The target is a peptidase S24/S26A/S26B/S26C domain-containing protein from Actinomycetes.

Target sequence: MGLARVTGVSMCPTLAPGDRLLVRYAAPVRPGDLVLARFPDGVLAVKRAAEPRLLPDGGEGWWLLSDDPHAGVDSRHRGPVAASAVAGVVLARVWPRPRWFGHRA

Starting minibinder sequence: QNPEEDLREVGKAIPEVLKKVTGLNYSWELTKKGELIIRDPDGKPILEIGKKLSEEKSPDVFVFVYEFKINSFFDIIKKHQ

Here is the predicted structure of the unmutated complex.
């Protein structure tokens, strides 16, 4: 389990700078989940796992999107991201306003 | 920005949010070992975050990996949403 502090704006309006998130590492990813992922250049970011995609080599991947369509670098620029590069699923914002993002009731 | 101050800020904020959501008084404690404990009105721990295992800084997010011992917090929040 991890605690993440948002510092960028690419996930606005869903997340804002200063938000504190609870992240479950090695969790199964479902379409629509917020995920903590590492891009090929080594950058760690929070993105939306919009849909599963095959990588160019045929491996499992995800189409990762910023929630702000005009901000950040995502799969629209870099293509699908390997499923193994998804570190975890964002379950909730715990501060400043708690919100559950997970799909399990 | 200091990781211990972030944990203290999160710990201080959680009882305030829980009071708005549940109407009940929760408490927070940062122990001498640096563990965050949130307790319900009966004194039962509902969130216990242990030691920091690692950290990573990135342009859009700063991540702290913690040992989580107890976590009923999200069940409580979900019940009131």
């Amino acid at each position: 389990m991890g605690l993440a502090r948002v510092t960028g704006v690419s996930m606005c309006p869903t997340l804002a700078p200063g938000d504190r998130l609870l992240v479950r590492y090695a969790a199964p990813v479902r379409p629509g989940d917020l995920v903590l992922a590492r891009f090929p250049d080594g950058v760690l970011a929070v993105k939306r796992a919009a849909e599963p995609r095959l990588l160019p080599d045929g491996g499992e991947g995800w189409w990762l999107l910023s929630d702000d369509p005009h901000a950040g670098v995502d799969s629209r620029h870099r293509g699908p991201v390997a499923a193994s590069a998804v570190a975890g699923v964002v379950l909730a914002r715990v501060w400043p306003r708690p919100r559950w993002f997970g799909h399990r009731a | 920005q200091n990781p211990e101050e972030d944990l203290r800020e999160v710990g201080k904020a959680i009882p305030e949010v829980l009071k708005k959501v549940t109407g009940l008084n929760y408490s927070w404690e940062l122990t001498k070992k640096g563990e965050l404990i949130i307790r319900d009105p009966d004194g039962k721990p509902i969130l216990e975050i242990g030691k920091k295992l690692s950290e990573e800084k990135s342009p859009d997010v700063f991540v702290f990996v913690y040992e989580f011992k107890i976590n009923s917090f999200f069940d409580i929040i979900k019940k009131h949403q």

All structures and binding effects described here are computed predictions, and none has been measured in a laboratory.

## Design 1: position 63

Our model suggests that changing V to M at position 63 leaves recognition of the target about the same. In the binder's fifth strand, V63 rests against target L36 and L44. The longer methionine keeps both and reaches target G2, L3, A4, V23 and Y25, while hydrogen bonds elsewhere come and go. Touching more residues does not by itself improve a design, and the starting sequence remains our working design.

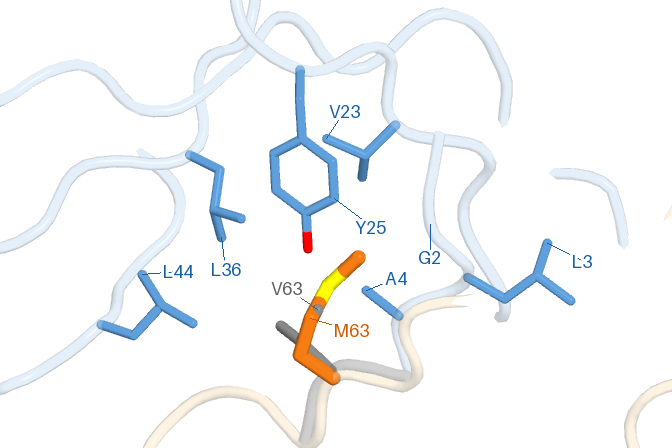
V to M at position 63, with the old side chain in gray, the new one in orange, and target G2, L3, A4, V23, Y25, L36 and L44 in blue. The close-ups each come from a single predicted structure, whose polar contacts are dashed; the text counts only contacts that most of the models share.

## Design 2: positions 1 and 56

The double change of Q to D at position 1 and E to L at position 56 is predicted to be neutral for binding. The binder's first residue loses its hydrogen bond to target R5. In the fourth strand, leucine preserves the contact with target L44 but cannot form the salt bridge to R38. Neither polar link seems essential, although the mutations could mask each other. We keep neither.

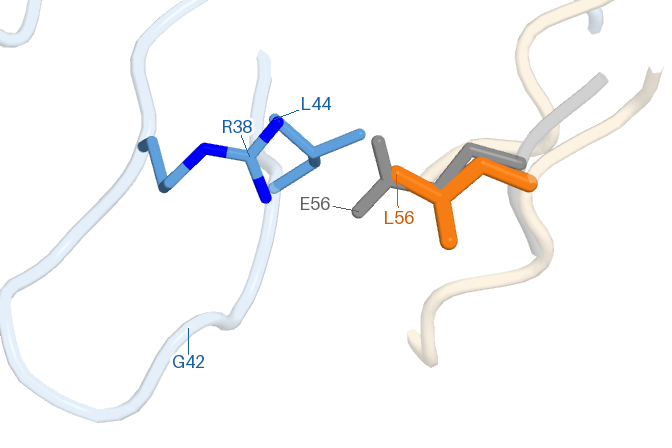
E to L at position 56, beside target R38, G42 and L44.

## Design 3: positions 6 and 61

Think of D to E at position 6, with V to L at position 61, as a neutral edit for predicted binding. In the first helix, E6 retains the salt bridge to target R20 and adds another to R5. Binder L61 keeps its backbone hydrogen bond to target T7, but its side chain trades L44 for V6, A45 and V46. The rearrangement brings no net benefit, so the working design stands.

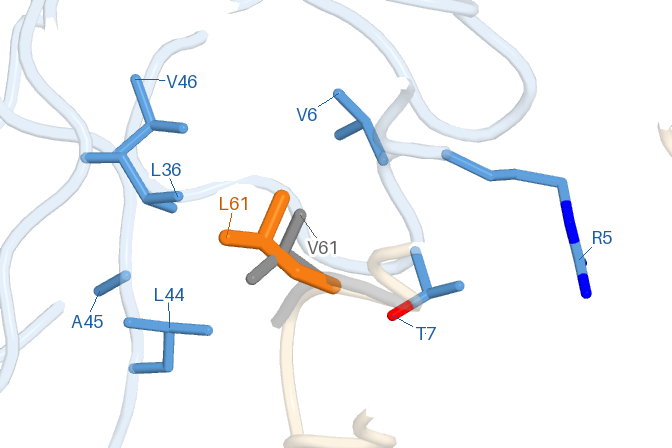
V to L at position 61, among target residues including V6, T7, L44, A45 and V46.

## Design 4: position 9

Our model suggests that E to Q at position 9 has little effect on recognition. Removing this charge from the first helix ends a salt bridge with target R20, and the glutamine lies against target W95 instead. Either the bridge contributes little or the new contact compensates. The working design keeps E9.

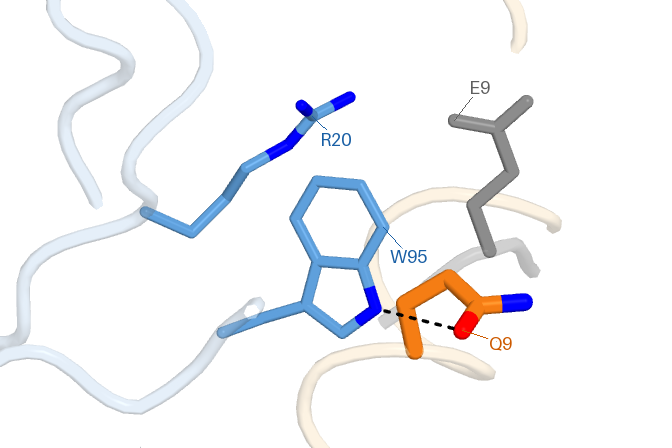
E to Q at position 9, with target R20 and W95.

## Design 5: position 6

The D to T change at position 6 is predicted to help binding. Threonine replaces the salt bridge to target R20 with a hydrogen bond. Further along the helix, binder V17 meets target W100 and binder K20 bonds to the backbone of target P98. In the strand, binder F64 gains contact with target L3, while Y66 loses its backbone bond to target M1.

The benefit may come from how the whole helix settles, more than from any single bond. T6 enters the working design.

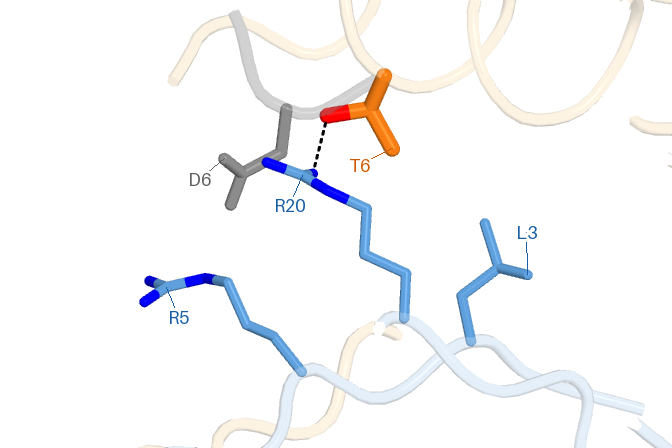
D to T at position 6, near target L3, R5 and R20.

## Design 6: position 62

Think of F to H at position 62 as neutral for modelled binding. Both residues pair their backbone with that of target R5. Phenylalanine also leans on the arginine, whereas histidine hydrogen bonds to it, and binder V61 picks up target A45. The shared backbone pairing may matter more than the choice of ring. We retain F62.

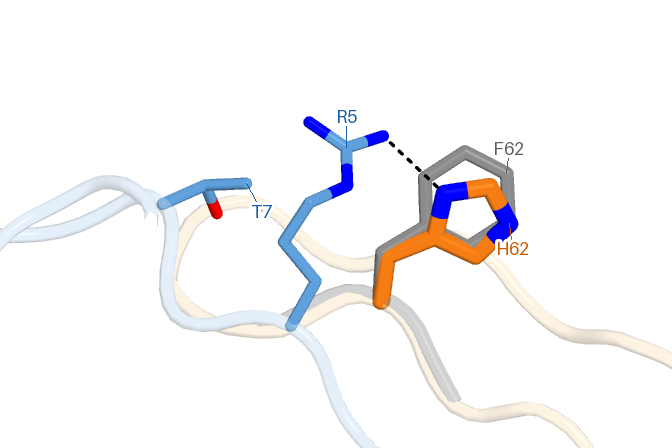
F to H at position 62, alongside target R5 and T7.

## Design 7: positions 74 and 77

Our model suggests that F to A at position 74, combined with I to L at position 77, hinders recognition of the target. In the second helix, F74 covers target M1, R24 and L91, and I77 sits against target W100. After the mutations, A74 meets W100 and L77 only grazes target A92, R93, V94 and P98. The first helix also loses contacts with target V94, P98 and W100.

Both helices appear to sit differently, but we cannot assign the cost to either mutation. Both are dropped.

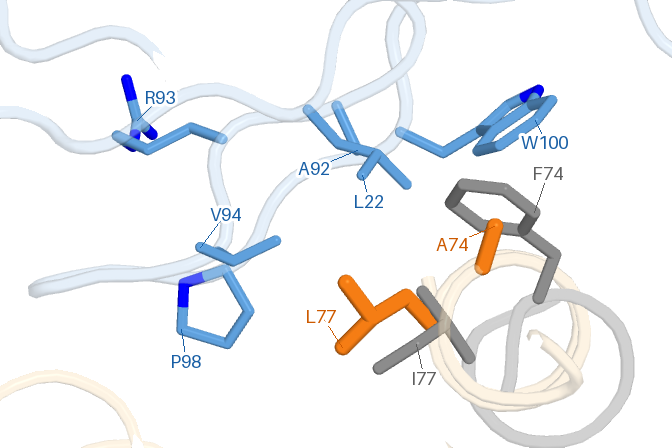
F to A at position 74 and I to L at position 77, with the old binder overlaid on the new pose near target L22, A92, R93, V94, P98 and W100.

## Design 8: positions 16 and 73

Changing E to W at position 16 and F to M at position 73 is neutral for computed binding. Binder E16 touches target P98, but the much larger tryptophan finds no steady partner. Methionine only brushes target L22, where F73 makes firm contact. Polar links to target R20 and P98 also disappear, and the contacts do not explain why these losses are tolerated. The working design is unchanged.

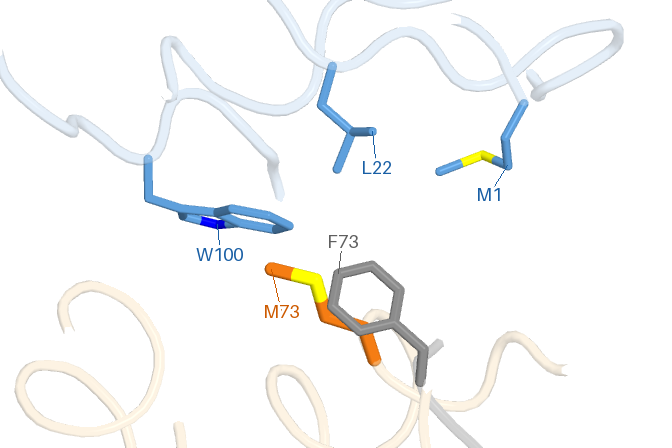
F to M at position 73, with target M1, L22 and W100.

## Design 9: position 65

Think of V to I at position 65 as making little difference to predicted binding. The extra carbon turns a glancing touch on target Y25 into a closer fit, and binder Q81 reaches target R104. These additions seem too modest to matter, so V65 stays.

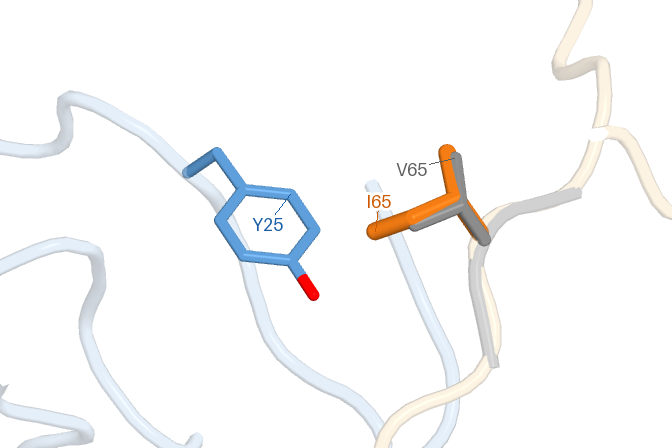
V to I at position 65, next to target Y25.

## Design 10: position 66

Our model suggests that Y to L at position 66 hinders recognition. Leucine still contacts target L3 and even restores the backbone bond to M1. However, binder E16, V17 and K20 lose their contacts with target P98 and W100. A plausible reading is that a strand mutation can disturb the first helix, at a cost that outweighs the local gain. We keep Y66.

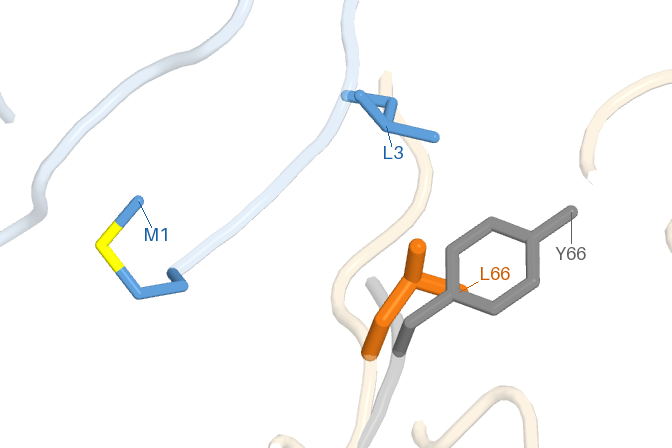
Y to L at position 66, beside target M1 and L3.

## Design 11: position 20

The K to Q change at position 20 is expected to help binding. The binder's lysine hydrogen bonds to the backbone of target P98, while glutamine engages the backbone of both P98 and W100. An amide can donate and accept hydrogen bonds, whereas the lysine side chain only donates, which may explain the better match to this loop. Q20 joins T6 in the working design.

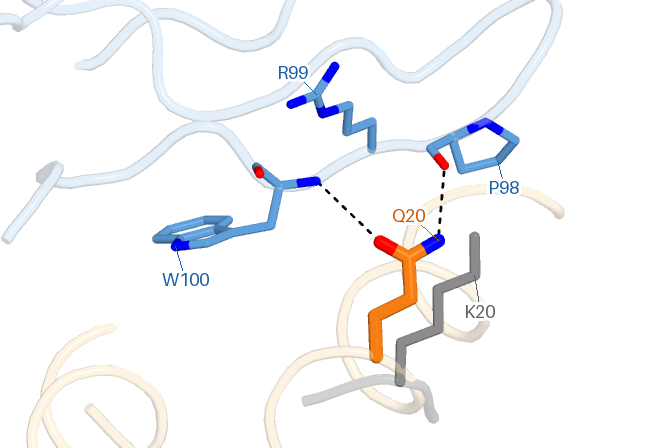
K to Q at position 20, by target P98, R99 and W100.

## Design 12: position 77

Think of I to Y at position 77 as a downgrade to predicted binding. Tyrosine maintains the contact with target W100 and adds a hydrogen bond to the backbone of G102. Elsewhere, binder V65 and F73 gain contacts, while I70 leaves target M1. The large ring may shift the second helix unfavorably, but the contacts offer no clear explanation. I77 remains.

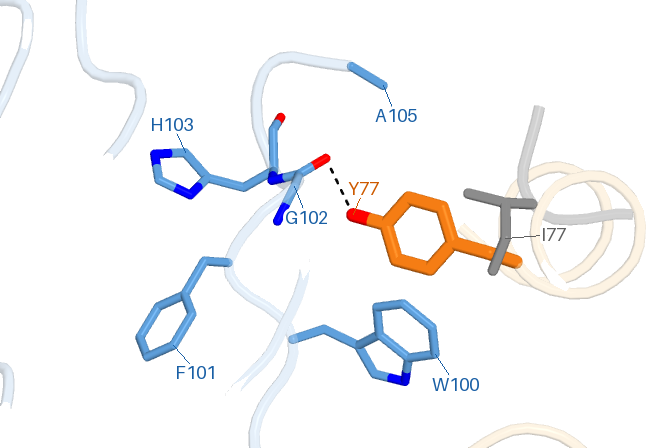
I to Y at position 77, with target W100, F101, G102, H103 and A105.

## Design 13: positions 60 and 66

Our model suggests that D to P at position 60, together with Y to L at position 66, severely hinders recognition. In the working design, the loop residue D60 makes backbone hydrogen bonds with target T7 and G8, and Y66 lies against target L3. The mutant cannot be placed reliably on the target, so we have no new contacts to read.

L66 is already unfavorable alone in design 10. Proline, which lacks a backbone NH and restricts loop shape, may add to that damage. Neither mutation is kept.

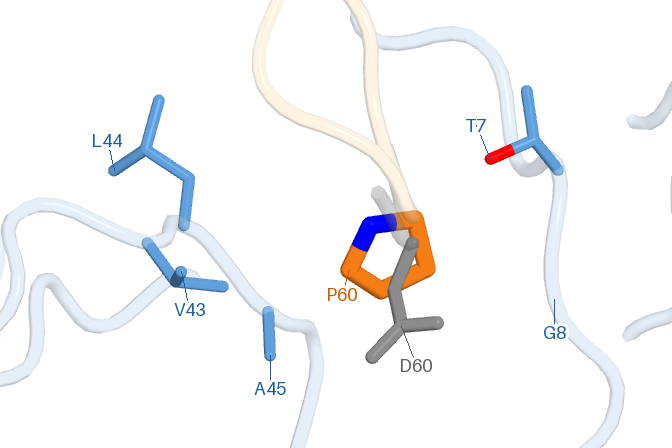
D to P at position 60, near target T7, G8, V43, L44 and A45.

## Design 14: positions 9 and 64

The paired change of E to Q at position 9 and F to E at position 64 helps binding in the model. Binder Q9 stays against target W95 and exchanges the salt bridge to target R20 for a hydrogen bond. Binder E64 gives up the ring's contact with target L3, keeps the backbone pairing there, and forms its own salt bridge to R20.

In effect, the arginine's acidic partner moves from helix to strand. Since Q9 alone is neutral in design 4, E64 or the combination is the likelier cause, though that comparison uses an earlier sequence. Both mutations are carried forward.

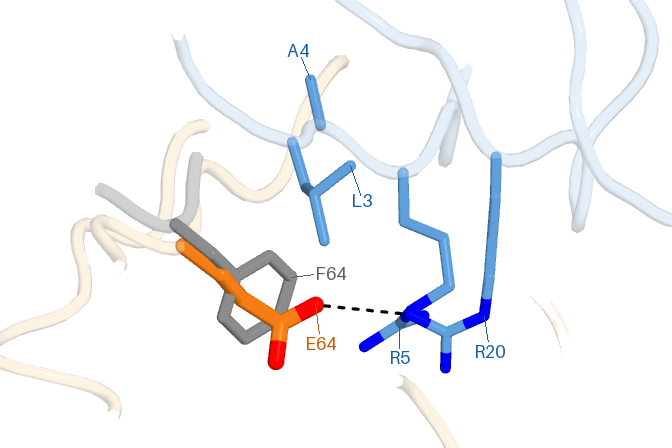
F to E at position 64, with target L3, A4, R5 and R20.

## Design 15: position 13

Think of A to G at position 13 as a large upgrade to predicted binding. The alanine methyl group rests on target V94 and P98, which glycine scarcely reaches. Its neighbors in the first helix gain, however: binder T6 settles against target R20, V10 against V94, and K12 against W95.

Glycine usually destabilizes a helix, but here removing the methyl group may let the helix lie closer to the target. G13 enters the working design.

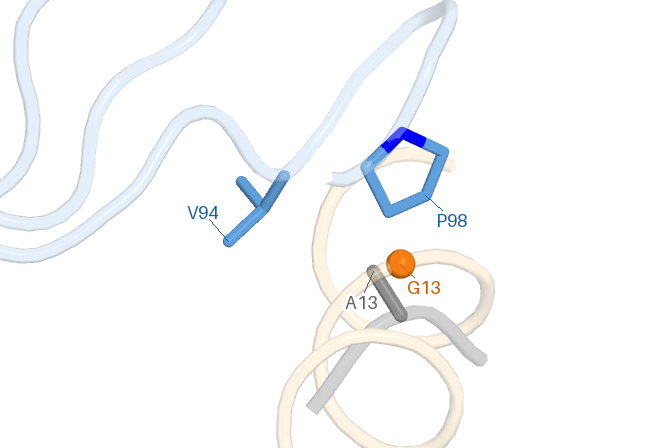
A to G at position 13, opposite target V94 and P98.

## Design 16: position 74

Our model suggests that F to D at position 74 does not appreciably affect recognition. The ring's contacts with target M1 and R24 give way to a salt bridge with R24, apparently an even trade. An aromatic residue therefore seems optional here, which cautions against blaming design 7 on the missing ring alone. We keep F74.

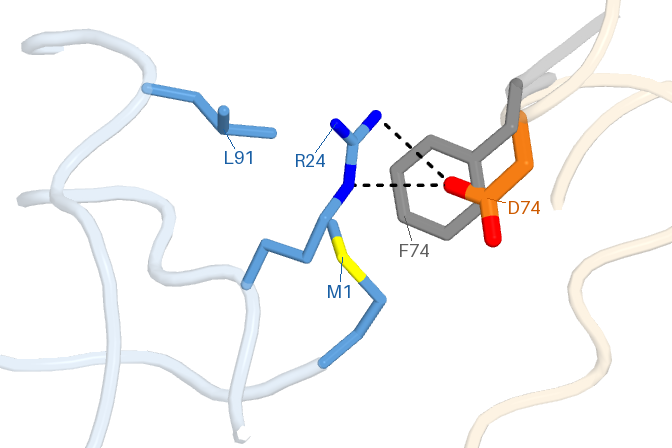
F to D at position 74, beside target M1, R24 and L91.

## What the target asks of a binder

The best design overall carries T6, Q9, G13, Q20 and E64. Its predicted binding is far better than that of the start, and its interface is modelled with confidence.

Final sequence: QNPEETLRQVGKGIPEVLKQVTGLNYSWELTKKGELIIRDPDGKPILEIGKKLSEEKSPDVFVEVYEFKINSFFDIIKKHQ

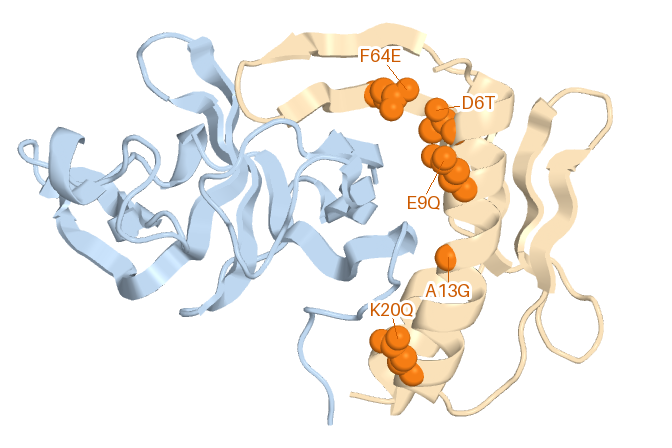
The whole final complex, with the target in pale blue, the binder in pale orange and the side chains that differ from the start as orange spheres.

The predictions favor a binder whose backbone at positions 60, 62 and 64 pairs with target G8, T7, R5 and L3. Moderately sized hydrophobic side chains suffice at 61, 63 and 65, with no evident reward for larger ones. Tyrosine is preferred to leucine at 66, and proline at 60 is best avoided, although it appears only alongside L66. Around target R20, the favored arrangement is an acid at binder position 64 with uncharged polar residues at 6 and 9.

Along the first helix, the predictions favor glycine at 13 facing target V94 and P98, and glutamine at 20 to engage the backbone of the target's loop, with the valines at 10 and 17 supplying hydrophobic contact. In the second helix, position 74 accepts either phenylalanine or aspartate beside target R24. Position 77 does best with isoleucine against target W100, since tyrosine fares worse, as does leucine when paired with A74. Throughout, the predictions argue against adding a local contact at the expense of how the helices fit the target.